The target was an HPt (histidine-containing phosphotransfer) domain-containing protein from Marinomonas: MQDFDIVDYGNRLGNNKMLMTLVAKEFLTEGAGLVEQIMAQAAADDWNAVARTAHRIKGASAEVSGLAMSATAQQLEVVLEKQDIDAAKQVLEQLQKDYVALASALSNSAF

The starting binder was an antibody Fv: VH: QVQLVESGGGVVQPGGSLRLSCAASGFIFSLYEMHWVRQVPGKGLEWVAIITGRIGEPYYADSVQGRFTISRDNSKKTLFLRMNSLRAEDTAVYYCAKSLYHHAYFDYWGQGTLVTVSS VL: DIQMTQSPSTLSASVGDRVTITCRASQGIDDQLAWYQQKPGKAPKLLIYKADTLASGVPSRFSGSGSGTEFTLTITSLQPEDFATYYCQQDYDPLTFGQGTKVEIK

In silico complex, binder last:
């Protein structure tokens, strides 16, 4: 699964350079906050909140064509629906890695 | 039915400040980038600023950068433009505009509000 | 900024005429061009986006064409309600309008 699909991203935003730059910048700010939030929720054992934040992360990462991160966020929703907390903790570790990779790819992209 | 209604225009001296508002209805406000576009009476259109829907990332035309601030309140479905250090060339009708989803083509505009900067 | 130059600045025409307005970009903008109609005292109305796609509710007598740097708006049979000013607009980087073309009754 790709970290960032720049072709799909261009198709989503009509290849509008201003919009692609601004939506990527919005994600870099929002995504950092969401990842911090979901980790704090997990540390507090608030798994209902983790599931709601995972749903938001899935949508936000998909909007910037962050396919790996979106898939991992969806996997987190699935394991939490099954109440598998040990799996959820492992998926959260992968989610952090996926964010770092997506953030790097977006920051290094020229639109 | 999409509706955009601007307010806050008026007469102000050079160097003065104004705050424009735009009340939005008929669409999911937080999904759309919102814009301000201005028009000198009897003349052409000039794009002023954009703000993104969720976090509110702004971007400005060079002519207003550093003097104008675009902002939004998604809970009140309201877009704002704070204009500082106004100049005579800022005299225009200011339009609030909604773009097509993730495009910068403006499918709905307000009626506009007139800002006059004169001494 | 990408400069958008329309021609002509003013055009006199009669009802039923075929009207052609051109818009030139100072650099290539692919198909990232929209056309707007504006009547006095009113906000602009979107007619065409992505060079050739008709906006919802716009009559089929309006059409757009072009790519790269040269674009055309055509009205195939001018109607009384079409006397207005027309603007092109690029959204390639970042966003600029042409100076307008006023279509007046002959």
């Amino acid at each position: 699964m790709q970290d960032f699909d720049i072709v799909d991203y261009g198709n989503r935003l009509g290849n509008n350079k201003m919009l692609m730059t601004l939506v990527a910048k919005e994600f870099l700010t929002e995504g950092a906050g969401l990842v911090e939030q979901i980790m704090a929720q997990a540390a507090a054992d608030d798994w209902n909140a983790v599931a709601r934040t995972a749903h938001r992360i899935k949508g936000a990462s998909a909007e910037v064509s962050g396919l790996a991160m979106s898939a991992t966020a969806q996997q987190l929703e699935v394991v939490l629906e099954k109440q598998d907390i040990d799996a959820a903790k492992q998926v959260l570790e992968q989610l952090q890695k996926d964010y770092v990779a997506l953030a790097s790819a977006l920051s290094n992209s020229a639109f | 039915q999409v509706q955009l209604v601007e307010s806050g225009g008026g007469v102000v001296q050079p160097g003065g400040s104004l705050r424009l508002s735009c009340a939005a209805s008929g669409f999911i406000f937080s999904l759309y980038e919102m814009h301000w576009v201005r028009q000198v009476p009897g003349k052409g259109l000039e794009w002023v600023a954009i703000i993104t829907g969720r976090i509110g990332e702004p971007y400005y035309a060079d002519s207003v950068q550093g003097r104008f601030t675009i902002s939004r309140d998604n809970s009140k479905k309201t877009l704002f433009l704070r204009m500082n250090s106004l100049r005579a060339e800022d005299t225009a009708v200011y339009y609030c505009a909604k773009s097509l989803y993730h495009h910068a083509y403006f499918d709905y505009w307000g009626q506009g509000t007139l800002v006059t900067v004169s001494s | 900024d990408i400069q958008m130059t329309q021609s002509p600045s003013t055009l006199s025409a009669s009802v039923g005429d075929r009207v052609t307005i051109t818009c030139r970009a100072s650099q290539g903008i692919d198909d990232q061009l929209a056309w707007y109609q504006q009547k006095p005292g009113k906000a602009p109305k979107l007619l065409i986006y992505k060079a050739d796609t008709l906006a919802s509710g716009v009559p089929s007598r309006f059409s757009g064409s072009g790519s790269g740097t040269e674009f055309t708006l055509t009205i195939t049979s001018l109607q009384p309600e079409d006397f207005a000013t027309y603007y092109c607009q690029q959204d390639y980087d970042p966003l600029t309008f042409g100076q307008g073309t006023k279509v007046e009754i002959k």

The site was a largely helical surface. In the starting model, target Met18, Leu19 and Leu22 formed a hydrophobic patch against the heavy chain, with Leu13 touching CDR-H3. CDR-H2 met Lys25 and an acidic group made of Glu26, Glu30 and Glu63, while CDR-L3 reached Asn16, Lys17 and Met18.

Binder residues are marked HC (heavy chain) or LC (light chain), and unmarked residues belong to the target. Numbering is sequential along each chain and follows no antibody scheme. Every structure and binding effect here was computed, not measured.

## Mutant 1: HC I50L and E57G

Together, HC I50L and E57G caused a large decrease in predicted affinity from the start. HC Ile50 had rested against Met18 and Leu22, and HC Glu57 had lain along Lys25 and Glu26, forming a salt bridge with the lysine. The mutant could not be placed reliably on the target. A reshaped hydrophobic contact or a more flexible loop could each have been responsible.

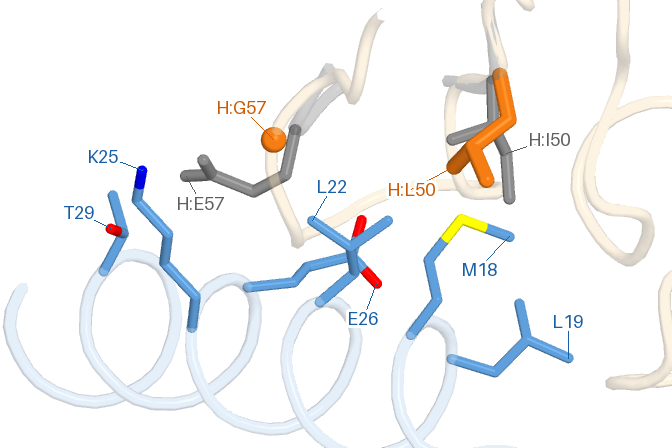
HC E57G and I50L laid onto the earlier pose, with old side chains gray, new ones orange, and target residues including Met18, Leu22, Lys25 and Glu26 blue. In every panel, a dashed line is a polar contact in that particular model; some don't hold up in repeat predictions, and the text doesn't count them.

## Mutant 2: HC H102F

HC H102F was computed to be highly unfavorable. The histidine had touched Leu13, and with phenylalanine no dependable complex emerged. Although a leucine neighbor might seem to invite a more hydrophobic ring, the result suggested that histidine's polarity or smaller size mattered more.

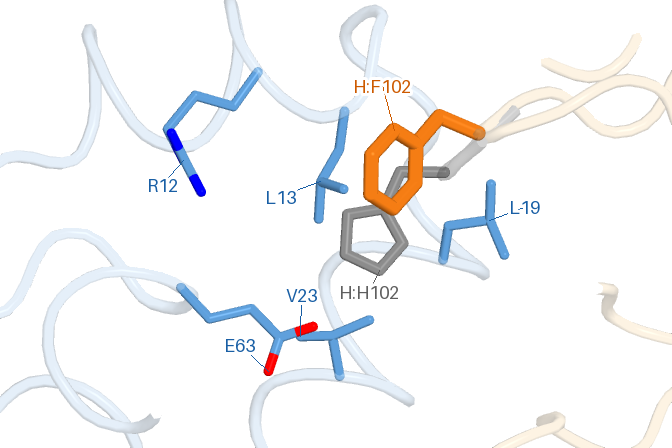
HC H102F with target Arg12, Leu13, Leu19, Val23 and Glu63.

## Mutant 3: HC E57I

With HC E57I, predicted affinity increased, and this mutant became the running best. Isoleucine gave up the salt bridge to Lys25 but stayed against Lys25 and Glu26, and elsewhere HC Tyr101 gained a hydrogen bond to Glu63. A nonpolar side chain could plausibly cover the aliphatic parts of Lys25 and Glu26 without putting a negative charge beside the glutamate.

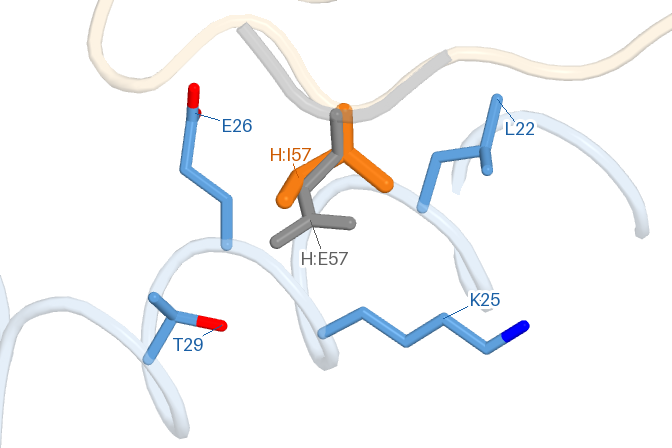
HC E57I with target Leu22, Lys25, Glu26 and Thr29.

## Mutant 4: HC R54T, HC I57V and LC Q32T

The modelled interaction got much weaker when HC R54T, HC I57V and LC Q32T were combined. HC Arg54 had formed salt bridges with Glu26 and Glu30, HC Ile57 had covered Lys25 and Glu26, and LC Gln32 had touched Asn15. Losing the positive charge was a likely cause, but the substitutions were not separated and the new binding geometry was uncertain.

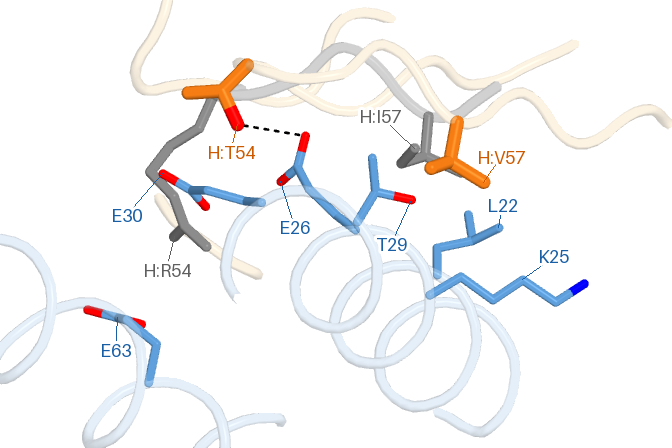
HC R54T and I57V with target Lys25, Glu26, Glu30 and Glu63.

## Mutant 5: HC I50V, G53D and I55L

The predicted effect of HC I50V, G53D and I55L was strongly negative, and no trustworthy pose was found. Previously, HC Ile50 had sat on Met18 and Leu22, HC Gly53 had grazed Glu26, and HC Ile55 had leaned on Glu26 and Glu30. An aspartate near Glu26 may have been repelled, though altered packing at either isoleucine could also have contributed.

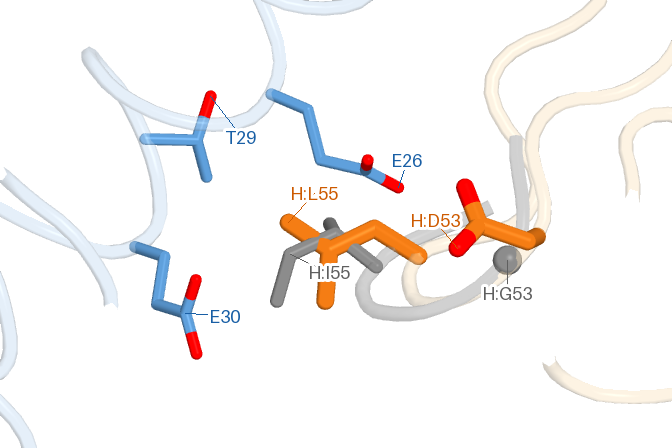
HC I55L and G53D with target Glu26, Thr29 and Glu30.

## Mutant 6: HC Y101R

HC Y101R left predicted affinity about the same and was not kept. Tyrosine's hydrogen bond to Glu63 became a salt bridge, and HC Ile55 picked up contact with Thr29, but HC His102 lost its own hydrogen bond to Glu63. These gains and losses may have cancelled.

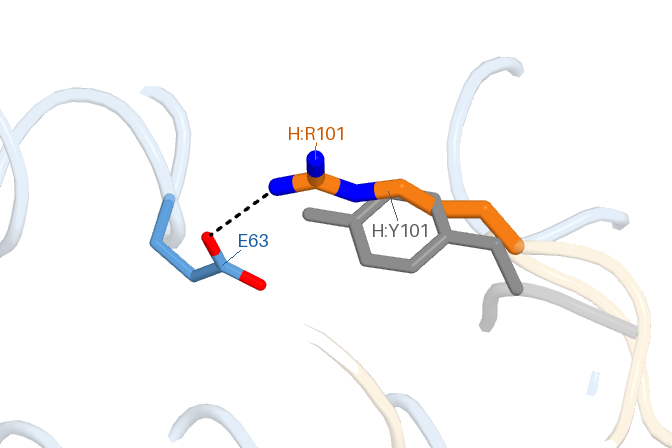
HC Y101R with target Glu63.

## Mutant 7: LC P94T

LC P94T strengthened the modelled interaction and was carried forward. Threonine preserved proline's contact with Met18 and added a hydrogen bond from its backbone to Asn16. Proline has no amide hydrogen, so freeing that backbone group may explain the gain. LC Tyr92 also acquired a main-chain hydrogen bond with Lys17, and HC Ile55 reached Thr29, while LC Asp91 lost a hydrogen bond to Asn16.

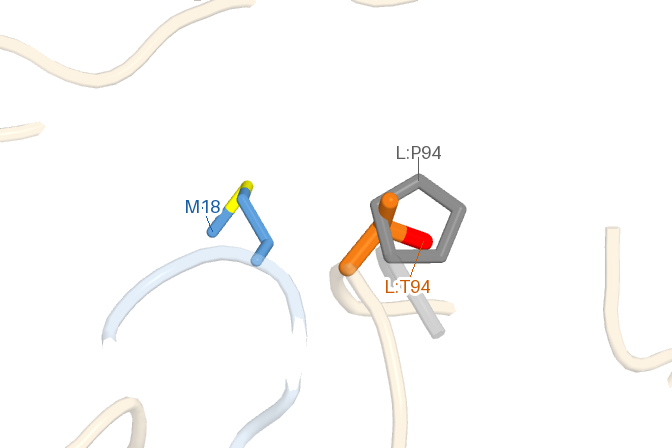
LC P94T with target Met18.

## Mutant 8: HC T52K

HC T52K was expected to hurt binding severely. Threonine had served both parts of the site, touching Leu22 while hydrogen bonding to Glu26. The lysine mutant had no reliable placement. Its charge should have suited the nearby glutamate, so the likelier problem was a long side chain in a space fitted to a short one.

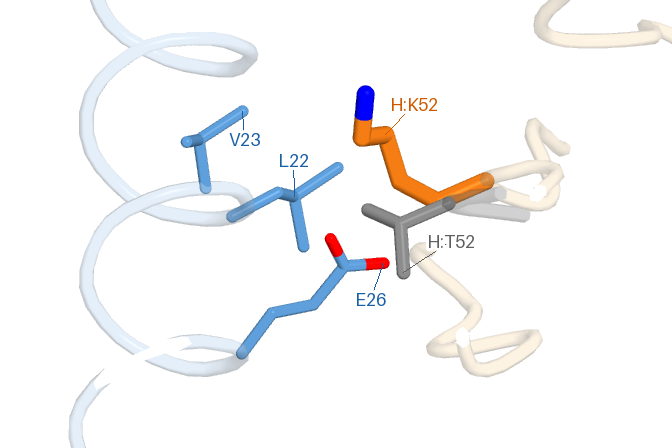
HC T52K with target Leu22, Val23 and Glu26.

## Mutant 9: HC H102D

Predicted affinity decreased with HC H102D. Histidine's contact with Leu13 and hydrogen bond to Glu63 gave way to a main-chain hydrogen bond with Gly14. New contacts from HC Arg54 to Ala60 and from the HC Gly56 backbone to Glu26 did not compensate. Aspartate was probably a poor partner for the similarly charged Glu63.

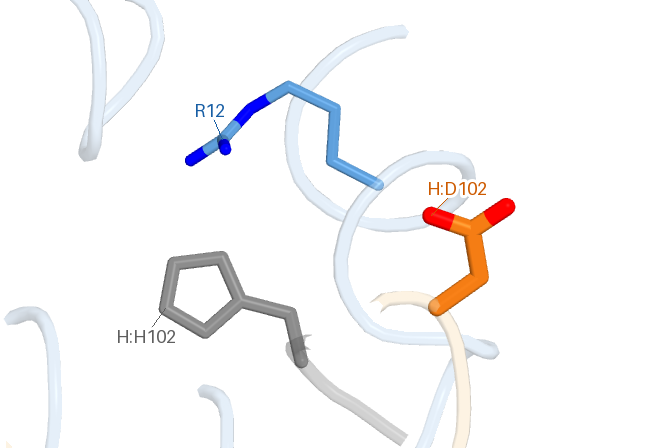
HC H102D with target Arg12, the old binder laid onto the new pose.

## Mutant 10: HC T52H, I55Y and G56R

Combining HC T52H, I55Y and G56R was computed to be very unfavorable. HC His52 touched Val23 in place of Leu22 and Glu26. HC Tyr55 left Glu26, Thr29 and Glu30 for Val23, Glu63 and the Ala60 backbone, and HC Arg56 found no consistent partner.

Neighbors shifted too: HC Ile50 lost Leu22, HC Ile57 traded Lys25 for Leu22 and Val23, and HC Arg54 lost its backbone bond to Glu26. The bulkier residues together appeared to have displaced CDR-H2.

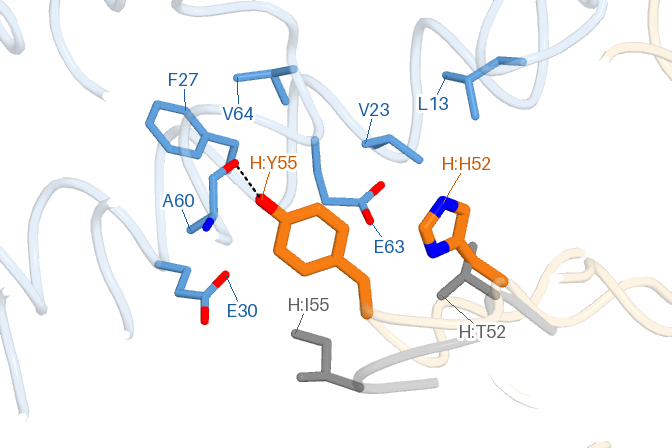
HC I55Y and T52H with target Val23, Glu30, Ala60 and Glu63, the old binder laid onto the new pose.

## Mutant 11: HC I55V, Y101R and H103K

HC I55V, Y101R and H103K had a positive predicted effect, and all three entered the running best. HC Val55 retained isoleucine's contacts with Glu26, Thr29 and Glu30. HC Arg101 replaced a hydrogen bond to Glu63 with a salt bridge. HC Lys103 donated a hydrogen bond to the Arg12 backbone, where histidine had only brushed Arg12, Gly14 and Leu19. Because HC Y101R alone had been neutral in an earlier background, the gain may have come from its companions or from the combination.

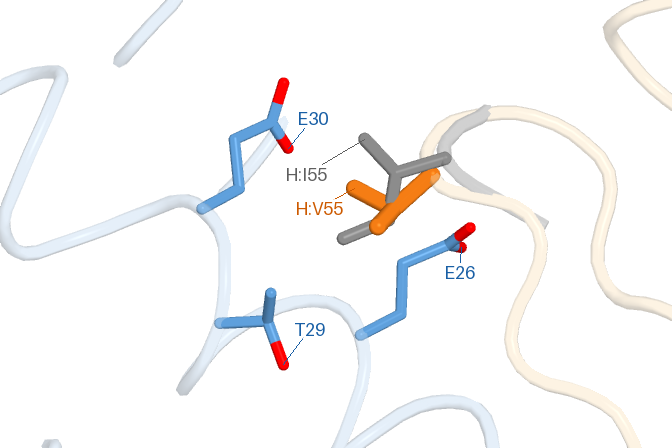
HC I55V with target Glu26, Thr29 and Glu30.

## Mutant 12: HC R54K

The modelled interaction was essentially unchanged by HC R54K, so arginine stayed. Lysine kept the packing and backbone hydrogen bond at Glu26 and the salt bridge with Glu30, and it also paired with Glu63. Either long, positive side chain seemed able to serve this acidic patch.

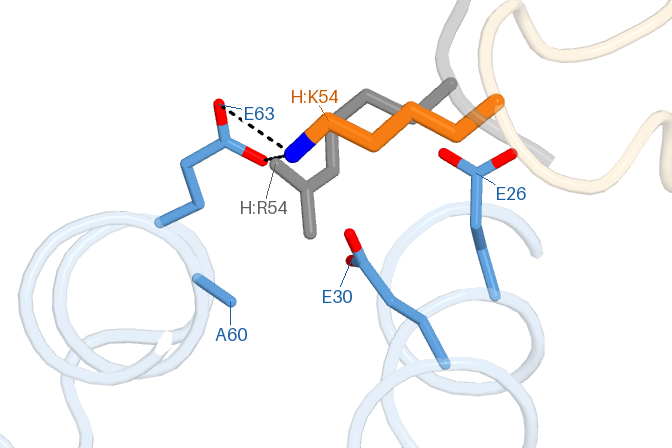
HC R54K with target Glu26, Glu30, Ala60 and Glu63.

## Mutant 13: LC Y92D

LC Y92D was computed to be neutral and was not adopted. Tyrosine had lain against Lys17, whereas aspartate formed a salt bridge with it, and the hydrogen bond between the backbones persisted. The ion pair, which carries a cost in shedding water, was apparently worth about as much as the ring contact.

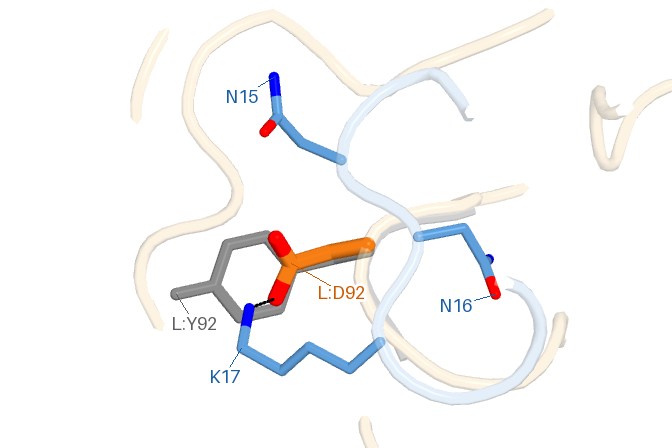
LC Y92D with target Asn15, Asn16 and Lys17.

## Mutant 14: LC D91Y

Predicted affinity held steady with LC D91Y, leaving the running best in place. Both residues bonded to Asn16 through their backbone, which may be why such different side chains were tolerated. LC Gln32 gained contact with Gly14, while LC Tyr92 lost its main-chain bond with Lys17.

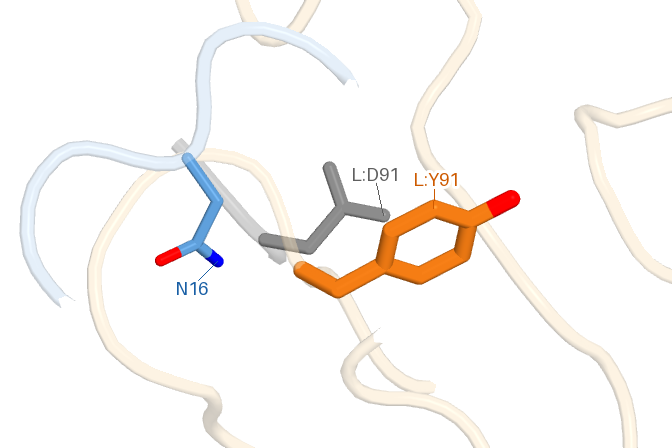
LC D91Y with target Asn16.

## Mutant 15: HC G56K

HC G56K made the modelled interaction weaker. Like glycine, lysine only skimmed Glu26, so the added charge earned no salt bridge, and neighboring HC Val55 lost contact with Glu30. Glycine may have allowed a loop shape that a residue with a side chain adopted less easily.

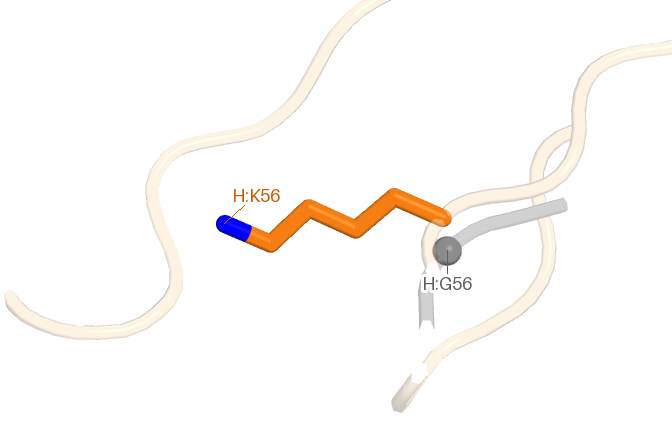
HC G56K, with no target residue near enough to be drawn.

## Mutant 16: HC R101K

HC R101K was expected neither to help nor to hurt, and arginine was retained. Both side chains formed a salt bridge with Glu63, suggesting that this contact did not depend on arginine's particular shape.

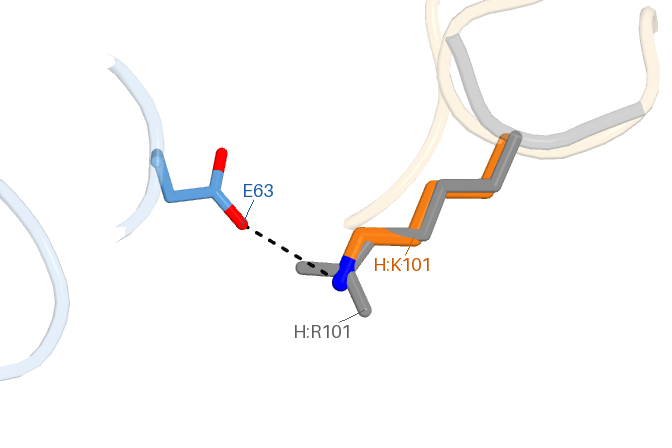
HC R101K with target Glu63.

## Mutant 17: HC E33Q and H102N

The pair HC E33Q and H102N was computed to be favorable and became part of the running best. HC Gln33 lay against Leu19 as glutamate had. HC Asn102 kept the Leu13 contact and hydrogen bonded to Glu63, whereas histidine in the preceding running best had touched Leu13 and Val23. Removing a charge beside a leucine and offering Glu63 an amide donor were both plausible benefits, but neither was tested alone.

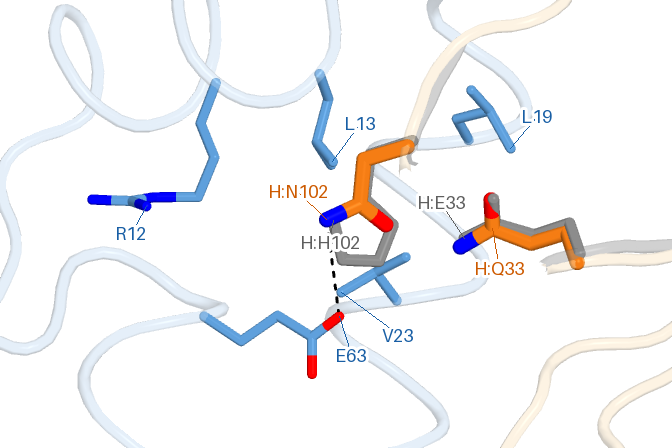
HC H102N and E33Q with target Leu13, Leu19, Val23 and Glu63.

## Mutant 18: HC P58S, HC N102K and LC D93E

HC P58S, HC N102K and LC D93E had no clear predicted effect and were not kept. HC Ser58, like proline, made only glancing contact with Leu22. HC Lys102 turned the Glu63 hydrogen bond into a salt bridge but left Leu13. LC Glu93 stayed against Lys17 and bonded through its backbone to Asn16 and Met18, replacing aspartate's bond to the Met18 backbone. HC Arg54 lost its salt bridge with Glu26, so opposing effects may have balanced.

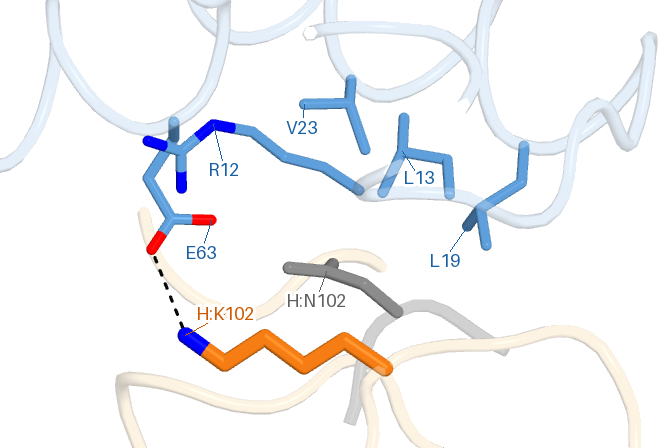
HC N102K with target Arg12, Leu13, Leu19, Val23 and Glu63.

## The overall best design

Mutant 17 was the overall best, with far higher predicted affinity than the start and a confidently modelled interface. It carried HC E33Q, I55V, E57I, Y101R, H102N and H103K, together with LC P94T.

Its sequence was: VH: QVQLVESGGGVVQPGGSLRLSCAASGFIFSLYQMHWVRQVPGKGLEWVAIITGRVGIPYYADSVQGRFTISRDNSKKTLFLRMNSLRAEDTAVYYCAKSLRNKAYFDYWGQGTLVTVSS VL: DIQMTQSPSTLSASVGDRVTITCRASQGIDDQLAWYQQKPGKAPKLLIYKADTLASGVPSRFSGSGSGTEFTLTITSLQPEDFATYYCQQDYDTLTFGQGTKVEIK

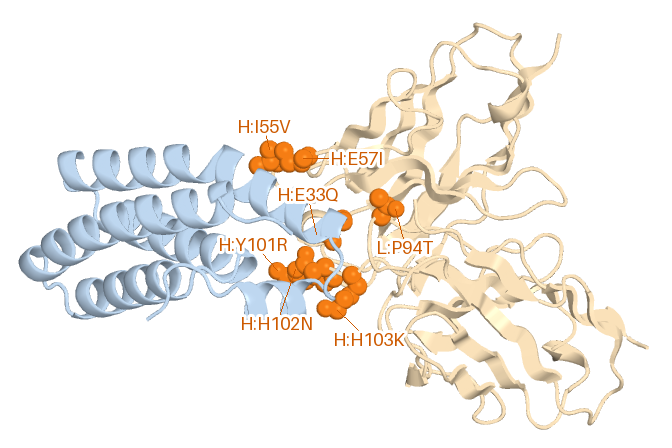
The whole final complex, with the target pale blue, the binder pale orange and the side chains that differ from the start as orange spheres.

## What the target wanted from a binder

The predictions favored uncharged cover for the hydrophobic patch. HC Trp47, Ile50 and Tyr59 shared the surface of Met18 and Leu22, and HC Gln33 met Leu19. Beside them, nonpolar isoleucine at HC 57 was preferred to glutamate, even at the price of a salt bridge.

At Glu26, Glu30 and Glu63, the favored designs offered well-placed donors and positive charges. These were a short hydroxyl side chain at HC 52, arginine or lysine at HC 54, and a polar donor such as asparagine at HC 102. At HC 101, tyrosine, arginine and lysine performed similarly in single substitutions. A beta-branched residue at HC 55 supplied packing.

Along Arg12 to Met18, the models relied heavily on backbone hydrogen bonds. They favored threonine over proline at LC 94, included a bond from HC Lys103 to the Arg12 backbone, and tolerated very different side chains at LC 91 and 92.

The predictions argued against phenylalanine or aspartate at HC 102 and against lysine at HC 52 or 56, so positive charge near the acidic patch was not enough in itself. They also cautioned against replacing HC Ile50, placing an acid at HC 53, removing the charge at HC 54 or enlarging HC 55, although those substitutions were seen only in combinations.